# Side-chain changes in a nanobody against a Streptomyces Amphi-Trp protein

The target was an Amphi-Trp domain-containing protein from Streptomyces.

Target sequence: MTQIEVRVTGGADSEEELRSLLRWLKADDDIGRGVHGVLASSEPARPDHLGVLLDLISLGVSGGLSAAQLSLAIDQWRAGRRGARRVTLRRDGWEIEVDGADARTVREIAELLREHTDEEQGDAGGPA

Starting nanobody, numbered sequentially along the chain: QVQLVETGGGLVQPGGSLRLSCTASGFKFGDYAMNWVRQAPGKGLEWLSSINGNGSIRWYADSVKGRFTISRDNAKNTLYLQMNSLQPDDTAVYFCAKSSTGFIGSGPDYWGQGTQVTVSS

Predicted starting complex, target first:
């Protein structure tokens, strides 16, 4: 089982966002059976800290589930939420960033959608 | 005919920056994931970064994360690699590659001819 750190930035409540994302991944028919996640803290234990800041998911991933499949499911979760967010998947050797379109204007996107009714979204492949 | 043409390479001092461009033609650019790959002198191919069709998912190797940024402008059929904090070990020919699908991680099917980047004082 491979371990991946998952972080969310840009949401109003970091812990709520992480719990929402983990529920989403567990509920996915293709992903859910291949993941096991716990919320965790990136900060080391401190003698003067009384609370626990949970700021990442430590996600265990079965060998049959690809980083590309995870990224697509996360992008679908992100696209369904209001406001901008970035989700980062981190593992030894690589990092994946999942956020919205870059600095493209809303007008440009609206014009493209008016001309094309069914735009393909996202990614579902893995590395060769 | 699928064509990928890389530009923007050249000689730069350590710590410098370059922006590579890859202009695509012969296919619907926004439907496909794109990749940057480099080959240092006497070395094999090294994957650097990938981006999905709409640009929402970007993947980086540890060797370049934090220094290089992949982006695309689908209106201009152009893929970019912004390279910052360049070091002599970044000296290589840099290739743009089209994936076979719109998803990151699908294997490349077409490659450009490459652009030389040389980092030396």
């Amino acid at each position: 089982m491979t371990q991946i750190e998952v972080r969310v930035t840009g949401g109003a409540d970091s812990e709520e966002e992480l719990r929402s994302l983990l529920r989403w991944l567990k509920a996915d028919d293709d992903i859910g059976r291949g993941v096991h996640g716990v919320l965790a803290s990136s900060e080391p234990a401190r003698p003067d800290h009384l609370g626990v800041l949970l700021d990442l998911i430590s996600l265990g991933v079965s060998g049959g589930l690809s980083a590309a499949q995870l990224s697509l499911a996360i992008d679908q979760w992100r696209a369904g939420r209001r406001g901008a967010r970035r989700v980062t998947l981190r593992r030894d050797g690589w990092e994946i960033e999942v956020d919205g379109a870059d600095a493209r204007t809303v007008r440009e996107i609206a014009e493209l959608l008016r001309e094309h009714t069914d735009e393909e979204q996202g990614d579902a492949g893995g590395p060769a | 005919q699928v064509q990928l043409v890389e530009t923007g390479g050249g000689l730069v001092q350590p710590g410098g920056s370059l922006r590579l461009s890859c202009t695509a033609s012969g296919f619907k650019f926004g439907d496909y994931a794109m990749n940057w790959v480099r080959q240092a002198p006497g070395k094999g191919l090294e994957w650097l970064s990938s981006i999905n069709g709409n640009g929402s998912i970007r993947w980086y190797a540890d060797s370049v994360k934090g220094r290089f940024t992949i982006s695309r402008d689908n209106a201009k059929n152009t893929l970019y690699l912004q390279m910052n904090s360049l070091q002599p070990d970044d000296t290589a020919v840099y290739f743009c590659a089209k994936s076979s699908t719109g998803f990151i991680g699908s294997g490349p099917d077409y490659w450009g001819q490459g652009t030389q980047v040389t980092v030396s004082s």

All structures and outcomes here were predicted by a model rather than measured, and real binding may differ.

## 1. I57A and F103W

For I57A with F103W, predicted binding was far weaker than for the starting design, which served as the baseline. The binder's Ile57, in CDR2, had rested against target Ser71, Asp75 and Val98, while its Phe103, in CDR3, only grazed target Gln121. The mutant could not be placed reliably on the target. Alanine probably gave up useful packing, although the two changes could not be judged separately.

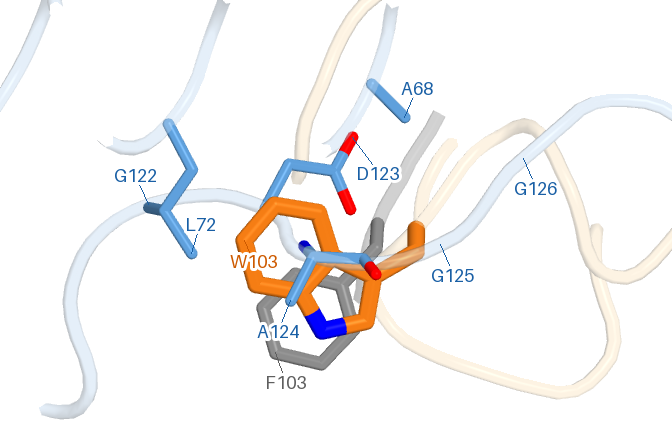
F103W overlaid on the baseline pose, with the old side chain gray, the new one orange, and target residues including Ala68 and Leu72 blue. In every panel, a dashed line is a polar contact in that particular model; only those that persist from model to model count as bonds in the text.

## 2. I57F

Carrying I57F, the binder was predicted to bind far worse than the baseline, and no convincing complex emerged. Isoleucine had touched both a target helix, at Ser71 and Asp75, and a target strand, at Val98. A broad, rigid ring may not have fitted between them.

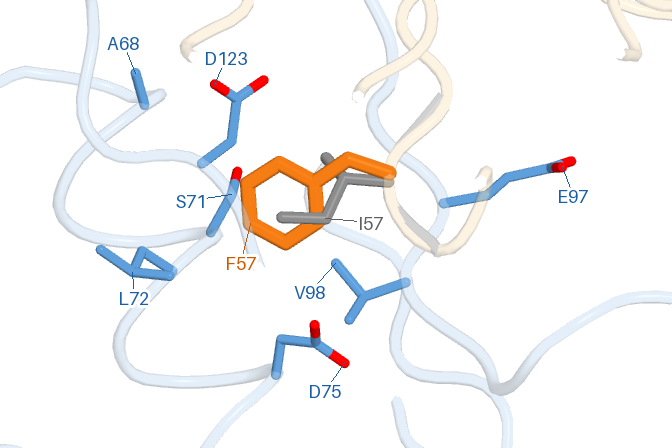
I57F overlaid on the baseline pose, with target Ser71, Asp75 and Val98.

## 3. W59N and F103N

Once W59N and F103N were in the sequence, expected affinity was much lower. The binder's Trp59, in CDR2, had lain against target Ala67, Trp94 and Ile96, whereas the mutant's position was uncertain. Small, polar asparagine seemed a poor partner for that hydrophobic patch, though F103N may also have contributed.

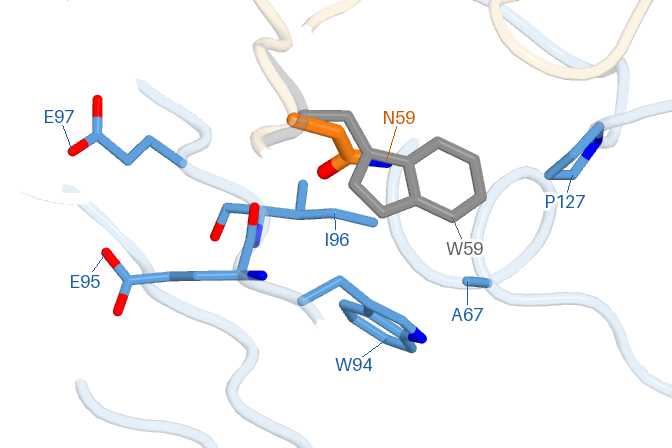
W59N overlaid on the baseline pose, with target Ala67, Trp94 and Ile96.

## 4. I57E and G102M

For I57E with G102M, computed binding fell sharply, leaving no dependable pose. Glutamate would have put a negative charge where isoleucine met target Asp75 and Val98, plausibly causing repulsion and costly burial. The binder's Gly102, in CDR3, had made no consistent contact, and the effect of replacing it was unresolved.

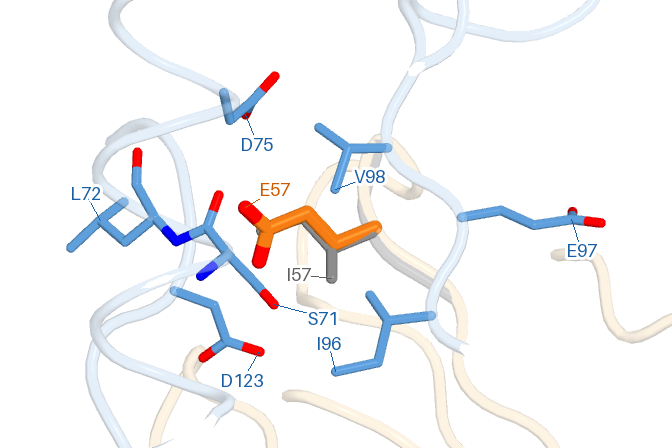
I57E overlaid on the baseline pose, with target Ser71, Asp75 and Val98.

## 5. W59F

Carrying W59F, the binder was expected to bind worse than the baseline, and its placement became uncertain. Phenylalanine kept an aromatic ring, but probably covered less of target Ala67, Trp94 and Ile96 than tryptophan's two fused rings had.

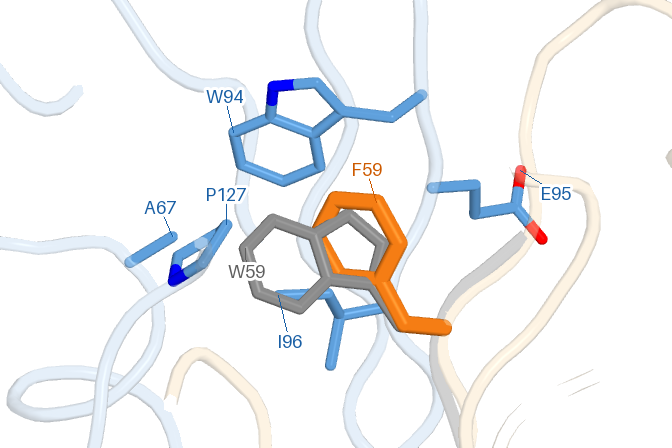
W59F overlaid on the baseline pose, with target Ala67, Trp94 and Ile96.

## 6. I57F and F103Y

With I57F and F103Y in place, predicted affinity was far lower, and no reliable complex formed. Adding a hydroxyl at binder position 103, on the fringe of the interface, evidently did not offset replacing Ile57.

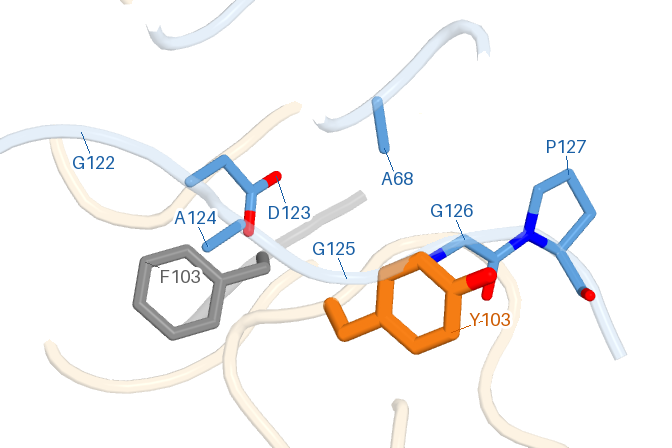
F103Y overlaid on the baseline pose, with target Ala68 and Gly122 through Pro127.

## 7. W59L

For W59L, modelled binding was much weaker, with no trustworthy pose. Leucine is hydrophobic but lacks tryptophan's wide, flat face, so the patch around target Trp94 appeared to need size and shape as well as nonpolar character.

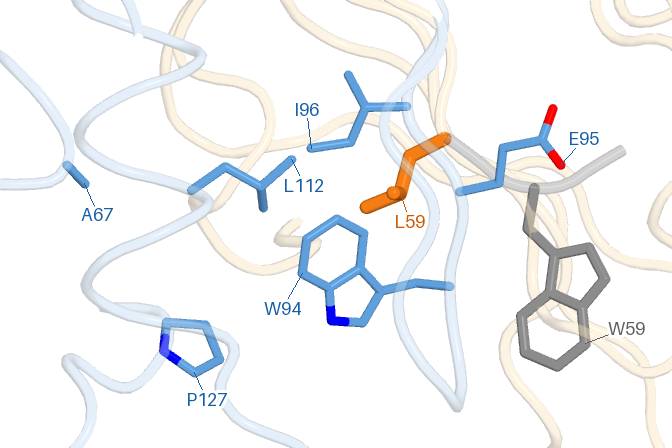
W59L with target Ala67, Trp94, Ile96 and Leu112.

## 8. W59L and F103E

Carrying W59L and F103E, the binder was predicted to bind worse than the baseline. Losing tryptophan's packing was again the likely cause. The drop was smaller than with W59L alone, but without a settled pose, no contact could explain why glutamate softened it.

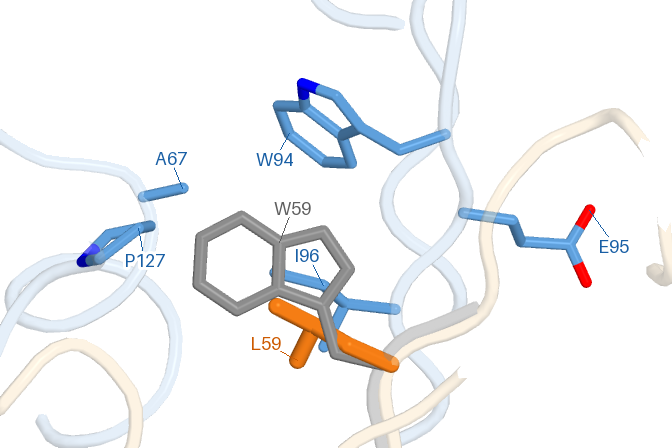
W59L overlaid on the baseline pose, with target Ala67, Trp94 and Ile96.

## 9. F103Q

Once F103Q was in the sequence, predicted affinity was higher, and this mutant became the baseline. The binder shifted, and its residue 103 traded a faint contact with target Gln121 for a faint one with Leu72. A polar side chain may have suited this marginal position, but the contacts did not account for the gain.

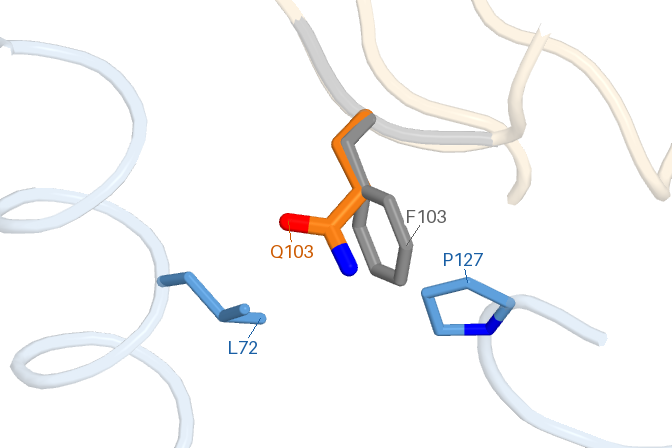
F103Q with target Leu72 and Pro127, the old binder overlaid on the new pose.

## 10. S56Y and G102I

For S56Y with G102I, computed binding was far stronger, and both changes entered the baseline. In CDR2, the binder's Ser56 had hydrogen-bonded to target Asp75 and, backbone to backbone, to Asp99. Tyrosine lost the first bond, kept the second and packed against target Asp99 and Gly100. That added surface was a plausible source of the gain, since the binder's Ile102 made no lasting contact, but neither change was tested alone.

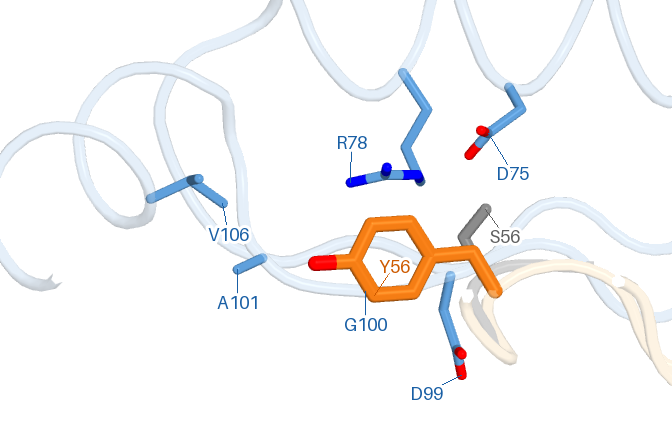
S56Y with target Asp75, Asp99 and Gly100.

## 11. Y56H and P108M

Carrying Y56H and P108M, the binder was predicted to bind better than the baseline, and both changes were kept. His56 preserved the backbone bond and the packing against target Asp99 and Gly100, while also leaning on Asp75 and hydrogen-bonding to it. Its compact, polar ring seemed to combine the advantages of serine and tyrosine. Binder residue 108 had no consistent target contact before or after, though an indirect effect remained possible.

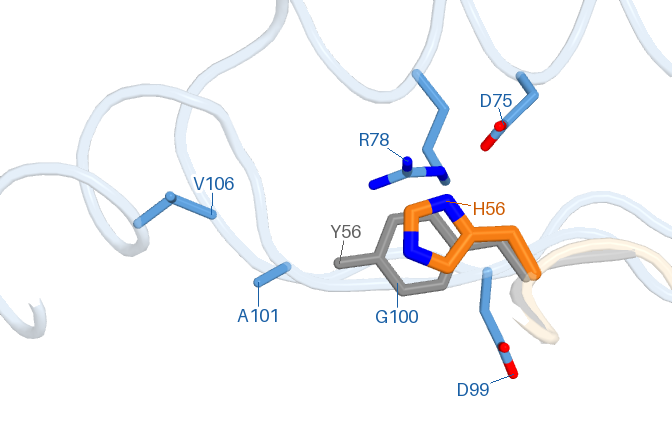
Y56H with target Asp75, Arg78, Asp99 and Gly100.

## 12. H56Q and Q103I

Once H56Q and Q103I were introduced, expected affinity fell steeply, and the binder could not be positioned with confidence. Flexible glutamine may have failed to reproduce histidine's fit against target Asp75, Asp99 and Gly100. However, the binder's favorable Gln103 was also replaced, so the cause was ambiguous.

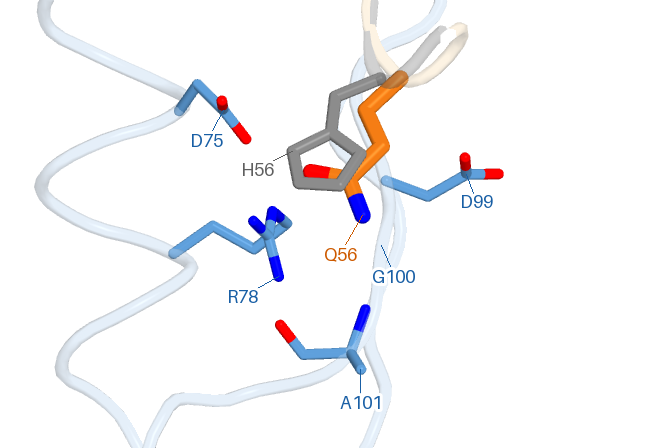
H56Q overlaid on the baseline pose, with target Asp75, Asp99 and Gly100.

## 13. H56S and I57W

For H56S with I57W, predicted binding was far weaker, and no credible pose remained. Serine gave up histidine's ring, while tryptophan probably crowded the space by target Ser71 and Val98, consistent with the result for I57F.

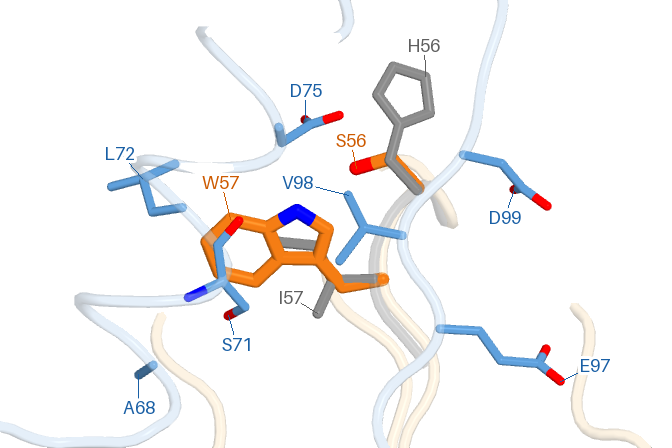
H56S and I57W overlaid on the baseline pose, with target Ser71, Asp75, Val98 and Asp99.

## 14. I57L and W59L

Carrying I57L and W59L, the binder was modelled to bind far worse than the baseline. It moved on the target: Leu57 now met target Ile96, Glu108 and Ile109, and Leu59 met Ile96 and Leu112. The binder's His56 lost its hold on target Asp75 and its packing against Asp99. New hydrogen bonds joined binder Asn52, Asn54 and His56 to target Glu108, Asp102 and Asp99, respectively, but apparently could not replace the original fit.

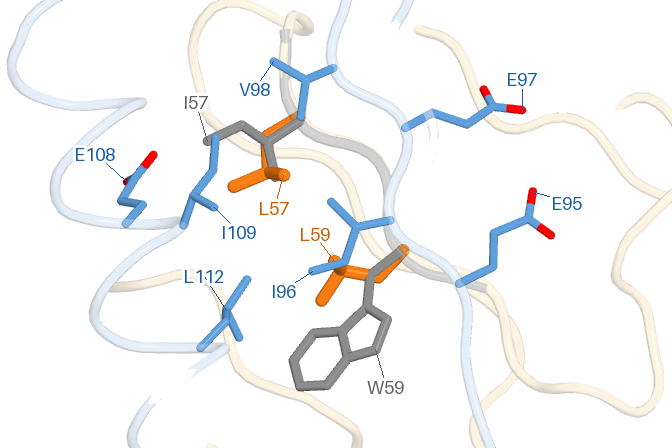
I57L and W59L with target Ile96, Glu108, Ile109 and Leu112, the old binder overlaid on the new pose.

## 15. H56N and W59L

With H56N and W59L in the sequence, predicted affinity was much lower. Asn56 kept the hydrogen bonds to target Asp75 and Asp99 but no longer packed against Asp75 or Gly100. Leu59 reached only target Ile96. In CDR3, the binder's Ile104 moved from target Ala68 to Trp94, and its Ile102 took up Ala68. Reduced CDR2 packing probably drove the decline, as W59L alone had been costly in the starting design.

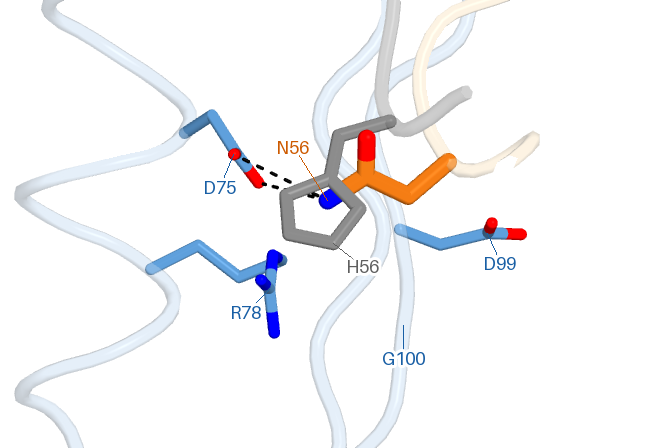
H56N with target Asp75, Arg78, Asp99 and Gly100.

## 16. I57A

For I57A, computed binding was far below the baseline, with no reliable placement. A lone methyl group presumably could not span target Ser71, Asp75 and Val98 as isoleucine had, and the gains elsewhere did not compensate.

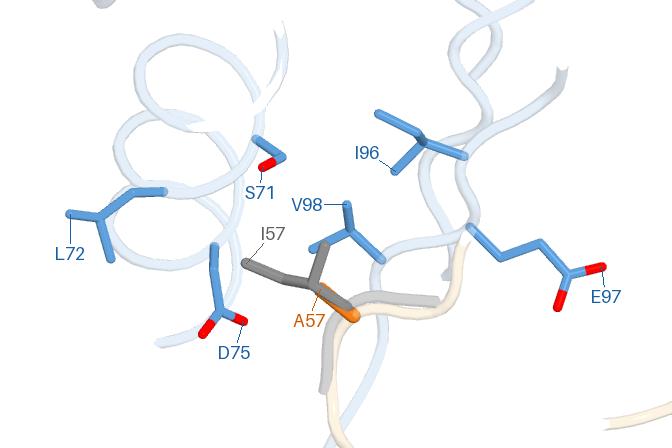
I57A overlaid on the baseline pose, with target Ser71, Asp75 and Val98.

## What the predictions favored

The best design was mutant 11, which differed from the start by S56H, G102I, F103Q and P108M and was predicted to bind far better, in a confidently modelled complex.

Final sequence: QVQLVETGGGLVQPGGSLRLSCTASGFKFGDYAMNWVRQAPGKGLEWLSSINGNGHIRWYADSVKGRFTISRDNAKNTLYLQMNSLQPDDTAVYFCAKSSTIQIGSGMDYWGQGTQVTVSS

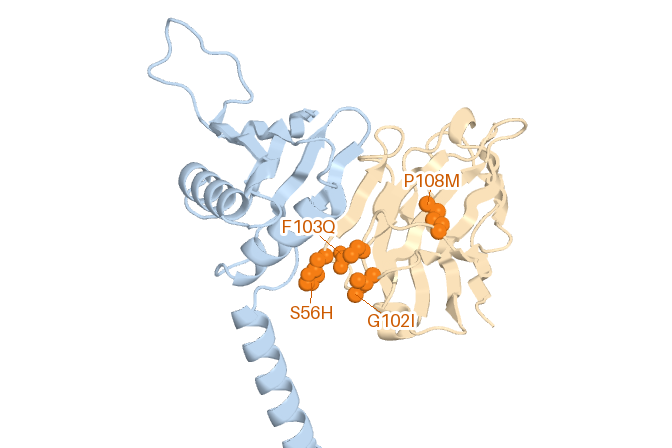
The final complex, with the target pale blue, the binder pale orange and side chains that differ from the start as orange spheres.

CDR2 and the adjoining framework carried the modelled interface. Binder His56, Arg58, Tyr60 and Asp62 paired backbone to backbone with target Asp99, Glu97, Glu95 and Gly93, respectively, much like neighboring strands in a sheet. Salt bridges linked binder Arg58 to target Glu97 and Asp99, and binder Asp62 to target Arg90, though neither binder residue was varied. CDR3 contributed less directly: its Ile104 touched target Ala68, and glutamine was preferred to phenylalanine at binder position 103.

Above all, the predictions favored a binder with isoleucine at 57, between the target's helix and strand, and tryptophan at 59, over its hydrophobic patch. At 56, the best designs had a ring that packed against the target, ideally one that also hydrogen-bonded to Asp75, though this position was never changed alone. The changes to avoid were shrinking or enlarging residue 57, probably giving it a negative charge, and putting a smaller side chain at 59, even an aromatic or hydrophobic one.